What a YopX domain protein asks of a nanobody

The target is a YopX domain-containing protein from the Terrabacteria group of bacteria, and the binder is a nanobody, a single antibody domain that reaches its target mainly through three loops, CDR1, CDR2 and CDR3. The structures and the outcomes below all come from computation; nothing was measured in the lab, and whether any of these designs really binds is unknown. Residues are numbered sequentially along each chain.

Target sequence: MREILFKAKRLDNREWVEGSLISFADGGRAILPSKSAALCKKGASLFFTVNCLEVDPSTVCQYTGLTDRNGAKVFENDKMIFYAYGKNYCGFVEFINGSFGVNCKVAEPFLDDAISKHKAIVIGNIHDGEGGQHEERQK

Starting nanobody: QVQLQESGGGLVQPGGSLRLSCAASGDISSLNVMGWYRQSPGKQRELVATIVLDINEDHVYSVKGRFTISRENAKNAWYLQMNSLKPEDTGVYYCHAYDFRTGSSWGQGTQVTVSS

Predicted structure:
Amino acid sequence: MREILFKAKRLDNREWVEGSLISFADGGRAILPSKSAALCKKGASLFFTVNCLEVDPSTVCQYTGLTDRNGAKVFENDKMIFYAYGKNYCGFVEFINGSFGVNCKVAEPFLDDAISKHKAIVIGNIHDGEGGQHEERQK
Amino acid sequence: QVQLQESGGGLVQPGGSLRLSCAASGDISSLNVMGWYRQSPGKQRELVATIVLDINEDHVYSVKGRFTISRENAKNAWYLQMNSLKPEDTGVYYCHAYDFRTGSSWGQGTQVTVSS
């Protein structure tokens, strides 16, 4: 069974956090960081104390179950770069029609093919631009 | 294959800043990607920041707003500016270069320790 894991940006500081996704009835989302809680023996349903981190729901990205060749876990909306047929491609990971692919506009290889055949690597995520900066070209 | 050497790591108190440097043995303008990864104790190596080189402009990505990557072609170097450091930022930081012809190249790593 593949690991069920999510990442999202915290509301308080815009940092990525990985873990279990908790969805609330009002549409709010939180992440319980991996390995941050244990089940309490006394009345497990009564005593499950967790430090959940509230996150921006629009930034929730599901783990695809795949890693790139640099060891980075590949998540939904990650940006990946690869070389195929004499050209560089840059695209983002999306789930569509029952599988993950890398949407490069002009092409959308399956994610496992992008990694195994074209050695795709993660270079960022679509949501990094919300807190990141574009550097001007050198003079 | 390019050889990489990190510097600038060390011990810093929470809230402090560090600037990491990566010196490359060759021309960095020919690389496809330059970046930084980190590995915390007991965890897998994770991406921190990248510069993707395009003909017309650089594309810069950072997973934390407190961290900024930059490059200096004249010095064949790139940098990671880390501000507002927290104990969870403790780990070994590696610079990374990617060239489609030769693949990934890695530095030896530099230790960053954030503790009071």
């Amino acid at each position: 069974m593949r690991e069920i894991l999510f990442k999202a940006k915290r509301l308080d500081n815009r940092e990525w956090v990985e873990g279990s996704l908790i969805s609330f009835a009002d549409g709010g989302r939180a992440i319980l960081p991996s390995k941050s809680a244990a089940l309490c023996k006394k009345g497990a349903s009564l005593f499950f104390t967790v430090n959940c981190l509230e996150v921006d729901p629009s930034t929730v990205c599901q783990y695809t179950g795949l890693t790139d060749r640099n060891g980075a876990k590949v998540f939904e909306n990650d940006k990946m770069i690869f070389y195929a047929y004499g050209k560089n491609y840059c695209g983002f990971v999306e789930f569509i029609n029952g599988s993950f692919g890398v949407n490069c506009k002009v092409a959308e290889p399956f994610l496992d093919d992008a990694i195994s055949k074209h050695k795709a690597i993660v270079i960022g995520n679509i949501h990094d631009g919300e807190g990141g900066q574009h550097e001007e070209r050198q003079k | 294959q390019v050889q990489l050497q990190e510097s600038g790591g060390g011990l810093v108190q929470p809230g402090g800043s560090l600037r990491l440097s990566c010196a490359a043995s060759g021309d960095i303008s020919s690389l496809n990607v330059m970046g930084w990864y980190r590995q915390s104790p007991g965890k897998q190596r994770e991406l921190v920041a990248t510069i993707v080189l395009d003909i017309n402009e650089d594309h810069v990505y950072s997973v934390k707003g407190r961290f900024t990557i930059s490059r200096e072609n004249a010095k064949n170097a790139w940098y990671l500016q880390m501000n507002s450091l927290k104990p969870e930022d403790t780990g070994v930081y590696y610079c990374h270069a990617y060239d489609f012809r030769t693949g990934s190249s890695w530095g030896q790593g530099t230790q960053v320790t954030v503790s009071s």

The site on the target combines two kinds of surface. Its middle is greasy, built from strand residues I81, F82, Y83, I121, V122 and I123. Around that lie polar and charged residues: N70 and N88, the acids E15, E130 and E135, and the basic R137. The starting nanobody sets V33, V52, Y98 and F100 against the greasy part, while its framework residues K64, R66 and K86 form salt bridges with the target's E15. Each candidate below changes one or two binder residues in the parent, meaning the best design so far.

What happens if E57Y + S104V trades an acid and a small polar residue for an aromatic and a greasy one? In the parent, E57 in CDR2 lies against the target's R137, and S104 in CDR3 hydrogen-bonds to the target's N70. The candidate is predicted to bind worse, so the parent stays. The model settles on no reliable placement for the new side chains. A plausible reason is lost polarity: valine's side chain cannot hydrogen-bond to N70, and tyrosine lacks the negative charge that suits R137. The two changes came together, so neither can be blamed alone.

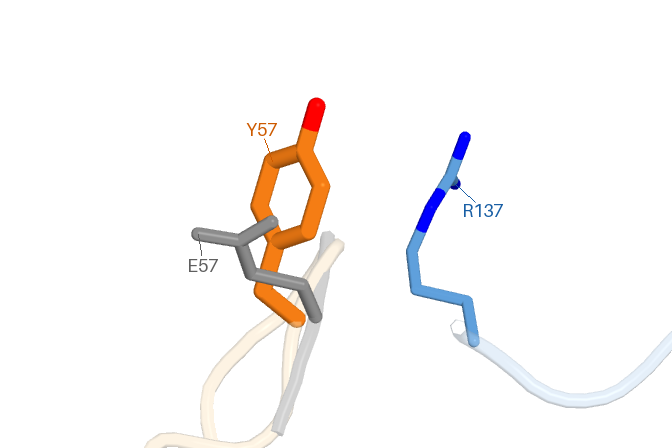
E57Y beside the target's R137, laid onto the earlier design's pose, with the old side chain in gray, the new one in orange and the target residue in blue. In every panel, a dashed line is a polar contact in that particular model; a bond that most other predictions lack is treated as absent in the text.

Can CDR2 take a proline at its tip? I55P tests a position where the parent's isoleucine makes no lasting contact with the target. Predicted binding is weaker, and the parent is kept. No dependable new pose emerges, and since I55 was not holding anything, the contacts do not explain the drop.

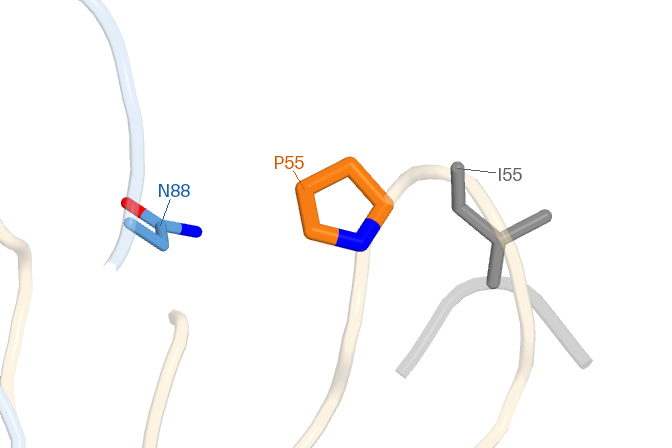
I55P shown with the target's N88, the variant laid onto the earlier design's pose.

Would a slightly larger greasy residue fill the middle of the site better? V52I adds a single carbon to a CDR2 side chain that rests on the target's I123. This candidate is a poorer predicted binder than the parent, which remains in place. The isoleucine has no trustworthy pose. Because the two residues are equally greasy, the likelier problem is size, with little room to spare at this spot.

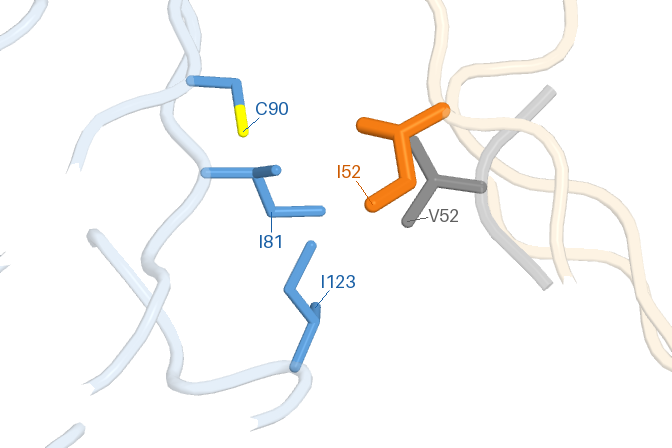
V52I with the target's I81, C90 and I123.

What if the charge at position 57 is reversed while the CDR3 aromatic is trimmed? E57R + F100I replaces the acid beside the target's R137 with a base, and swaps a phenylalanine that covers the target's I81, Y83 and N88 for isoleucine. Predicted binding is reduced, and the parent carries on unchanged. Neither new residue is placed with confidence. Putting arginine near R137 sets two positive charges close together, which probably does not help, but the share owed to F100I cannot be separated out.

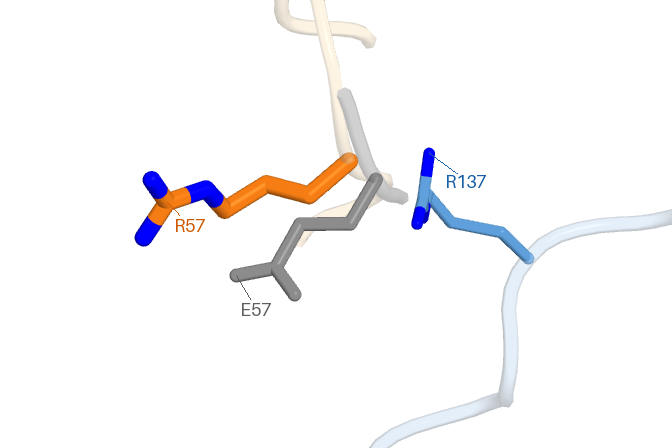
E57R beside the target's R137, laid onto the earlier design's pose.

How does that same CDR3 position respond to a charge? F100E, made alone, puts an acid where the parent's phenylalanine packs against I81, Y83 and N88 of the target. The substitution is expected to reduce affinity, and the parent holds. The glutamate finds no convincing position. The likely reason is simple: a charged side chain is poorly suited to a surface made largely of isoleucine and aromatic residues.

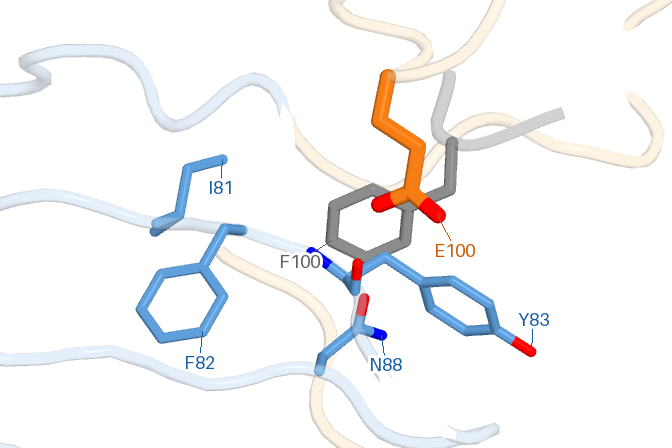
F100E with the target's I81, F82, Y83 and N88.

Could moving an acid from one loop to another matter? N32D + D58S adds a negative charge in CDR1 and removes one in CDR2. In the parent, N32 has no steady partner, and D58 only grazes the target's R137. This candidate is predicted to bind better and becomes the new parent. D32 now hydrogen-bonds to the target's N88, and the side chain of S58 hydrogen-bonds to the backbone of E136. Relief at position 58 may contribute, since an acid there sits near the target's own acids E135 and E136, but the pair was tested together and the credit is shared.

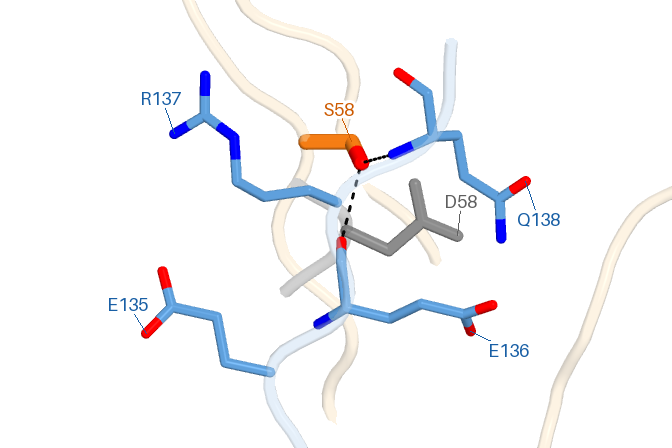
D58S with the target's E135, E136, R137 and Q138.

Does position 52 prefer a differently shaped greasy residue? V52L returns to the CDR2 valine, which in the new parent touches both I81 and I123 of the target. Predicted binding is much weaker, so the valine stays. The leucine has no reliable pose. As with V52I, greasiness is kept while bulk goes up, which again suggests that this part of the interface is short of space.

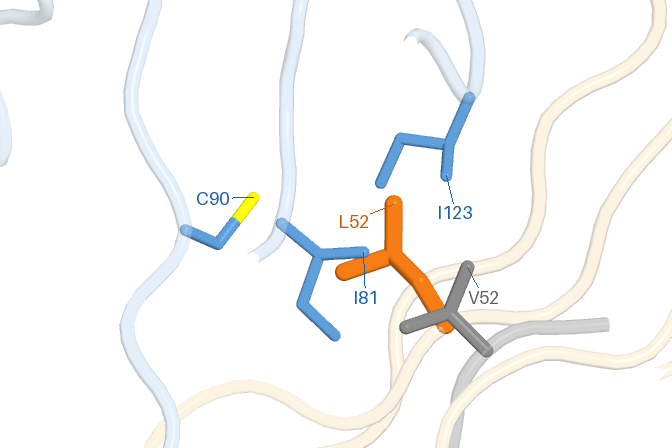
V52L with the target's I81, C90 and I123.

Is there more room in CDR1? V33I + D54Y enlarges a valine that packs on the target's I81, I121 and I123, and replaces a CDR2 acid that lightly brushes N88 with a tyrosine. The candidate is a far poorer predicted binder, and the parent is retained. Neither newcomer settles credibly. Extra bulk at either position could be the cause, and this pair cannot say which.

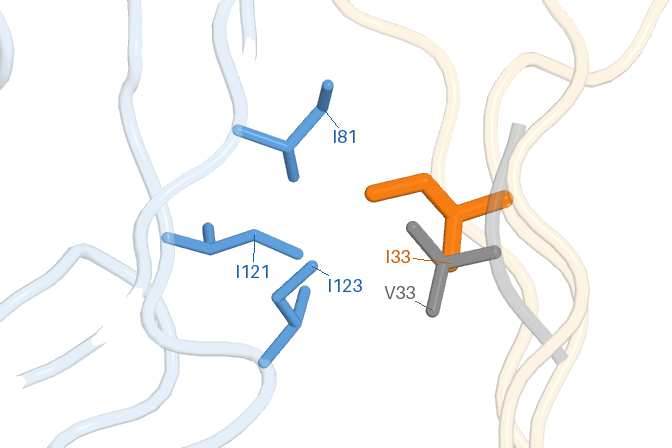
V33I with the target's I81, I121 and I123.

Would two large aromatics widen CDR2's reach? N56Y + S58W replaces an asparagine with no steady contact, and the serine whose side chain hydrogen-bonds to the backbone of the target's E136. Set against the parent, the candidate is predicted to bind far worse and is dropped. The aromatics get no dependable placement. Tryptophan is far larger than serine, so crowding at position 58 is a fair guess, though N56Y may share the blame.

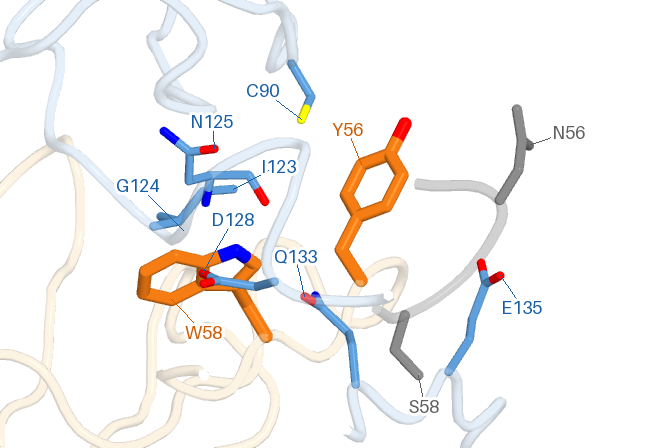
N56Y and S58W with the target's C90, I123, G124, N125, D128, Q133 and E135, laid onto the earlier design's pose.

What about greasy residues of middling size? S58I + F100L again alters the serine bonded to E136's backbone, and also F100, which in this parent covers the target's I81, F82, Y83 and N88 and makes a hydrogen bond to K119 through its own backbone. A large drop in predicted binding follows, and the parent survives. Neither side chain is modelled with confidence. Isoleucine cannot replace serine's side-chain hydrogen bond, which may be part of the story; the role of F100L stays unresolved.

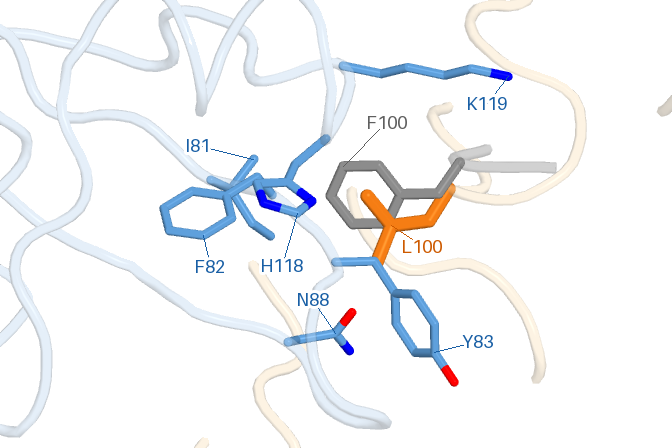
F100L with the target's I81, F82, Y83, N88, H118 and K119.

Can position 58 take its acid back if CDR3 changes too? S58D + R101Y restores the starting aspartate, and swaps an arginine that makes only a slight contact with the target's K119 for tyrosine. The outcome is far weaker predicted binding, and the parent is unchanged. No trustworthy contacts can be read for either residue. An acid close to the target's E135 and E136 may be repelled by them, but R101Y clouds the comparison.

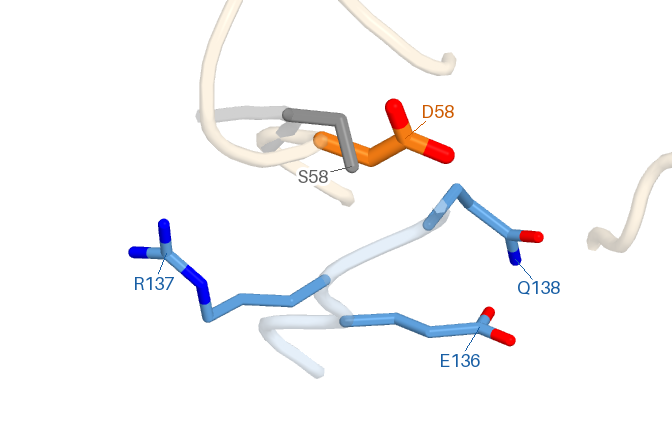
S58D with the target's E136, R137 and Q138, laid onto the earlier design's pose.

Does a longer, more flexible side chain suit position 33? V33M is made alone, in place of the valine resting on the target's I81, I121 and I123. Affinity is expected to fall sharply, so V33 remains. The methionine has no credible pose. It is as greasy as needed but larger than valine, which points towards a tight fit here as well.

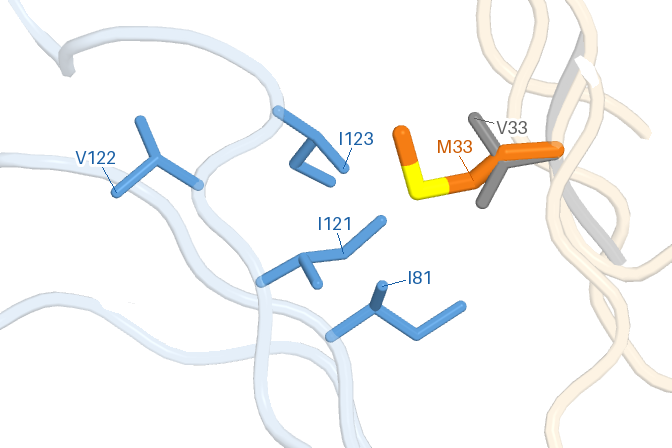
V33M with the target's I81, I121, V122 and I123, laid onto the earlier design's pose.

And does methionine fare any differently in CDR3? F100M + R101P replaces the phenylalanine that covers I81, F82, Y83 and N88, along with the neighboring arginine that just reaches K119. Predicted binding is improved, and this candidate becomes the parent. M100 keeps all four of those contacts, though the backbone hydrogen bond to K119 is no longer seen, and P101 now packs on the target's Y83. The whole pose also shifts: L53 packs on R137 and bonds to it through its backbone, while R71 forms a salt bridge with E135. Methionine's greasy length seems to suit this surface, but the gain belongs to the pair and the shift together.

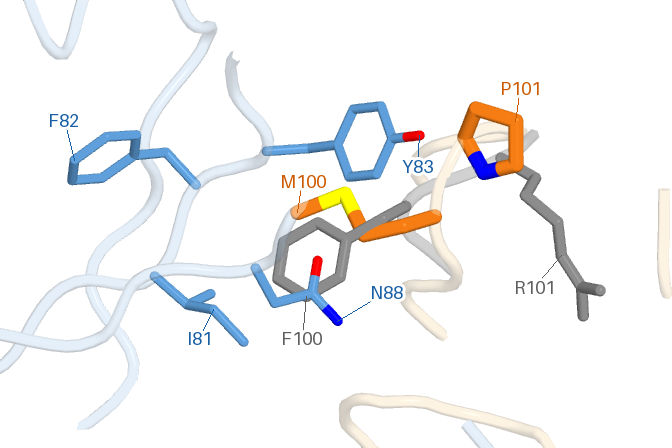
F100M and R101P with the target's I81, F82, Y83 and N88, the old binder laid onto the new pose.

With the pose moved, is an acid at position 58 acceptable? S58D is now tried alone. In the new parent, S58 is held by a backbone-to-backbone hydrogen bond with the target's Q133. The candidate is predicted to bind far worse, and the serine stays. The aspartate's contacts cannot be trusted. No second change muddies this result, and added negative charge near E135 is the likeliest reason.

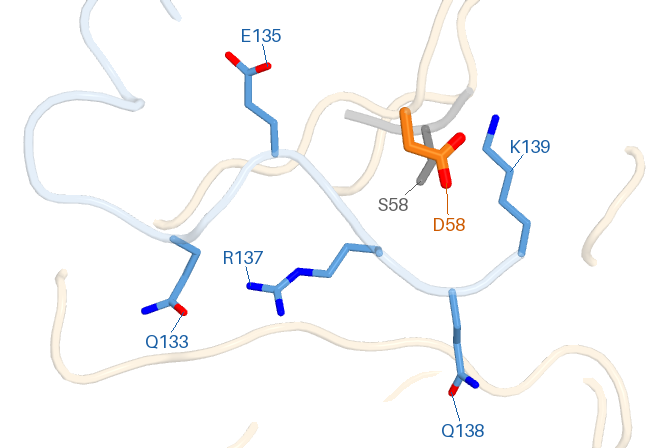
S58D with the target's Q133, E135, R137, Q138 and K139.

Would more aromatic, less polar surface help? S29F + Y98F changes a CDR1 serine that only skims the target's R137, and removes the hydroxyl from a CDR3 tyrosine packed on I81 and I121. By prediction this is a much poorer binder, and the parent stands. Neither phenylalanine is placed reliably. Y98F keeps the ring and loses only polarity, so a polar group may matter at 98, but S29F could equally be responsible.

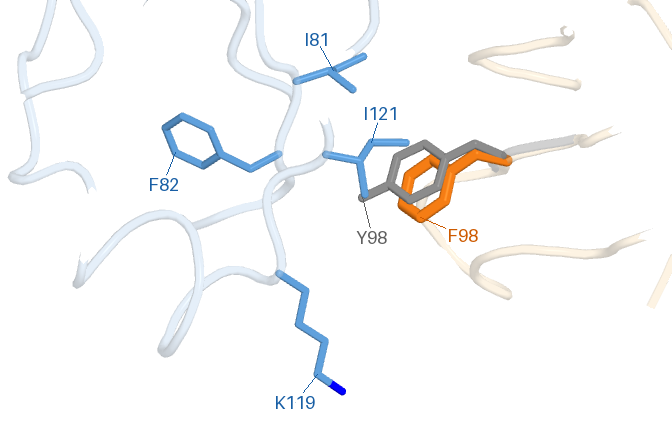
Y98F with the target's I81, F82, K119 and I121, laid onto the earlier design's pose.

What if both loops go back to their starting residues? D32N + S58D undoes the earlier exchange within the current parent, where D32 lightly touches the target's N88 and K139, and S58 shares its backbone bond with Q133. Predicted binding is far weaker, and the parent is kept. Neither reverted residue has a confident pose. S58D alone already gave a large loss, so this result says little about D32N.

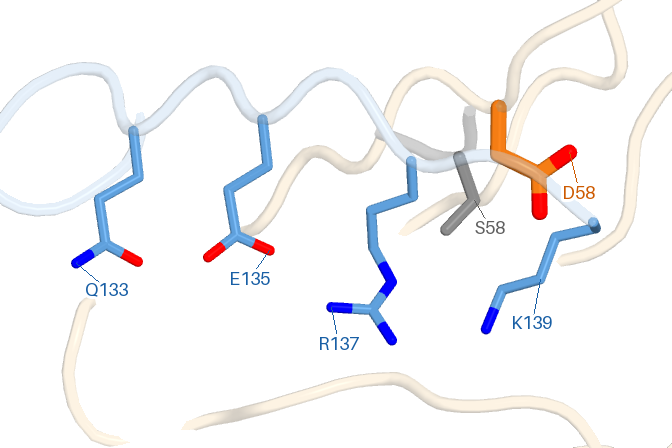
S58D with the target's Q133, E135, R137 and K139.

Can CDR3 work with two prolines in a row? D54G + M100P removes a CDR2 acid that barely meets the target's R137, and replaces the methionine spread over I81, F82, Y83 and N88. The candidate is predicted to bind worse than the parent, which continues. Here the new contacts are readable: P100 reaches only Y83, G54 touches nothing steadily, and L53 loses its backbone hydrogen bond to R137. Proline is smaller than methionine and probably covers too little of the greasy surface, although D54G may add to the loss.

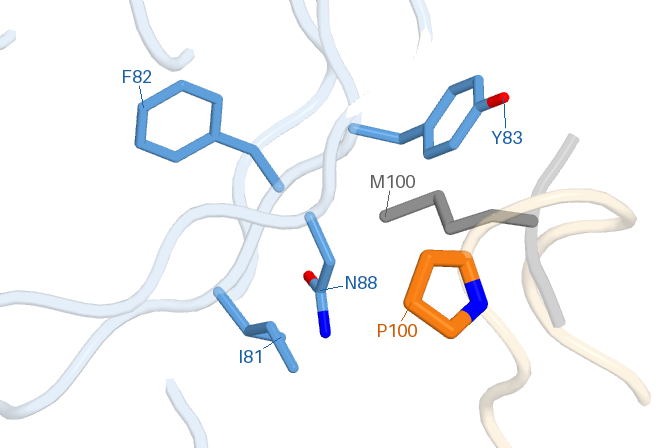
M100P with the target's I81, F82, Y83 and N88.

Does position 98 need an aromatic ring at all? Y98Q swaps the tyrosine resting on I81 and I121 for a polar, uncharged glutamine. Predicted binding is far stronger, and the candidate takes over as parent. Q98 itself touches less, keeping I121 but not I81. The gains appear elsewhere: H59 and Y61 both hydrogen-bond to the target's E130, and Q44 packs on K73. The smaller side chain may let the nanobody settle more favorably, though the contacts do not prove it.

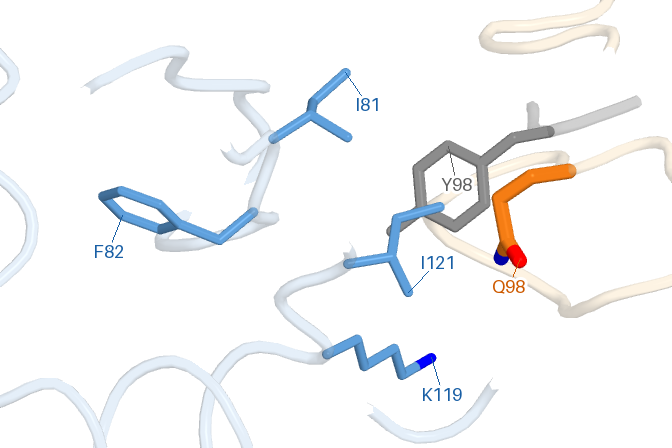
Y98Q with the target's I81, F82, K119 and I121.

That candidate is the best design overall, predicted to bind far better than the starting nanobody, from which it differs by N32D, D58S, Y98Q, F100M and R101P.

Final nanobody: QVQLQESGGGLVQPGGSLRLSCAASGDISSLDVMGWYRQSPGKQRELVATIVLDINESHVYSVKGRFTISRENAKNAWYLQMNSLKPEDTGVYYCHAQDMPTGSSWGQGTQVTVSS

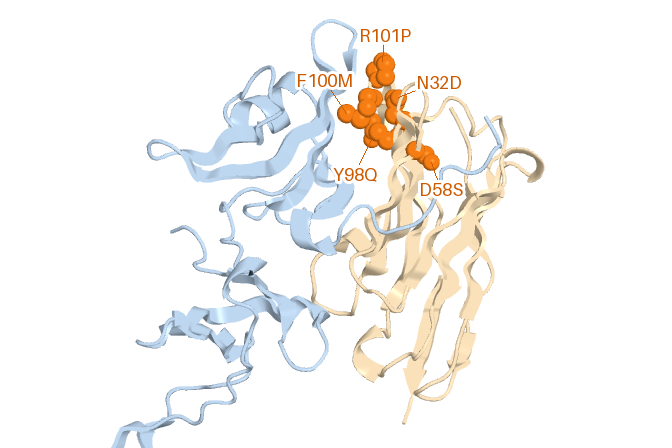
The whole final complex, with the target in pale blue, the binder in pale orange and the side chains that differ from the start as orange spheres.

What, then, does this target want from a binder? At its greasy center, the predictions favor compact valines at binder positions 33 and 52. Isoleucine and leucine at 52, and methionine at 33, each lowered predicted binding when tried alone, so added bulk is best avoided there.

Position 100 calls for a greasy side chain long enough to cover the target's I81, F82, Y83 and N88. Methionine is the favored choice, though it arrived with P101. Glutamate alone did worse, while isoleucine, leucine and proline failed only in company with other changes.

Position 98 favors glutamine over tyrosine. Phenylalanine looks unpromising, with the caution that it was tested alongside S29F.

Around the rim, polarity and charge matter more. Position 58 favors a small, uncharged serine beside the target's acids; aspartate is the clearest thing to avoid, while tryptophan and isoleucine did poorly in pairs. D32 can hydrogen-bond to N88, but its own value was never isolated. At position 57, the predictions favor keeping glutamate near R137 over tyrosine or arginine, again judged only from pairs.

Finally, the framework does steady work. K64, R66 and K86 pair with the target's E15, R71 with E135, and H59 in CDR2 joins Y61 in bonding to E130. None of these was varied, so their importance is inferred from their contacts, but a sensible next design would leave them in place: basic or hydrogen-bonding side chains facing the target's acids, around a tightly packed greasy core.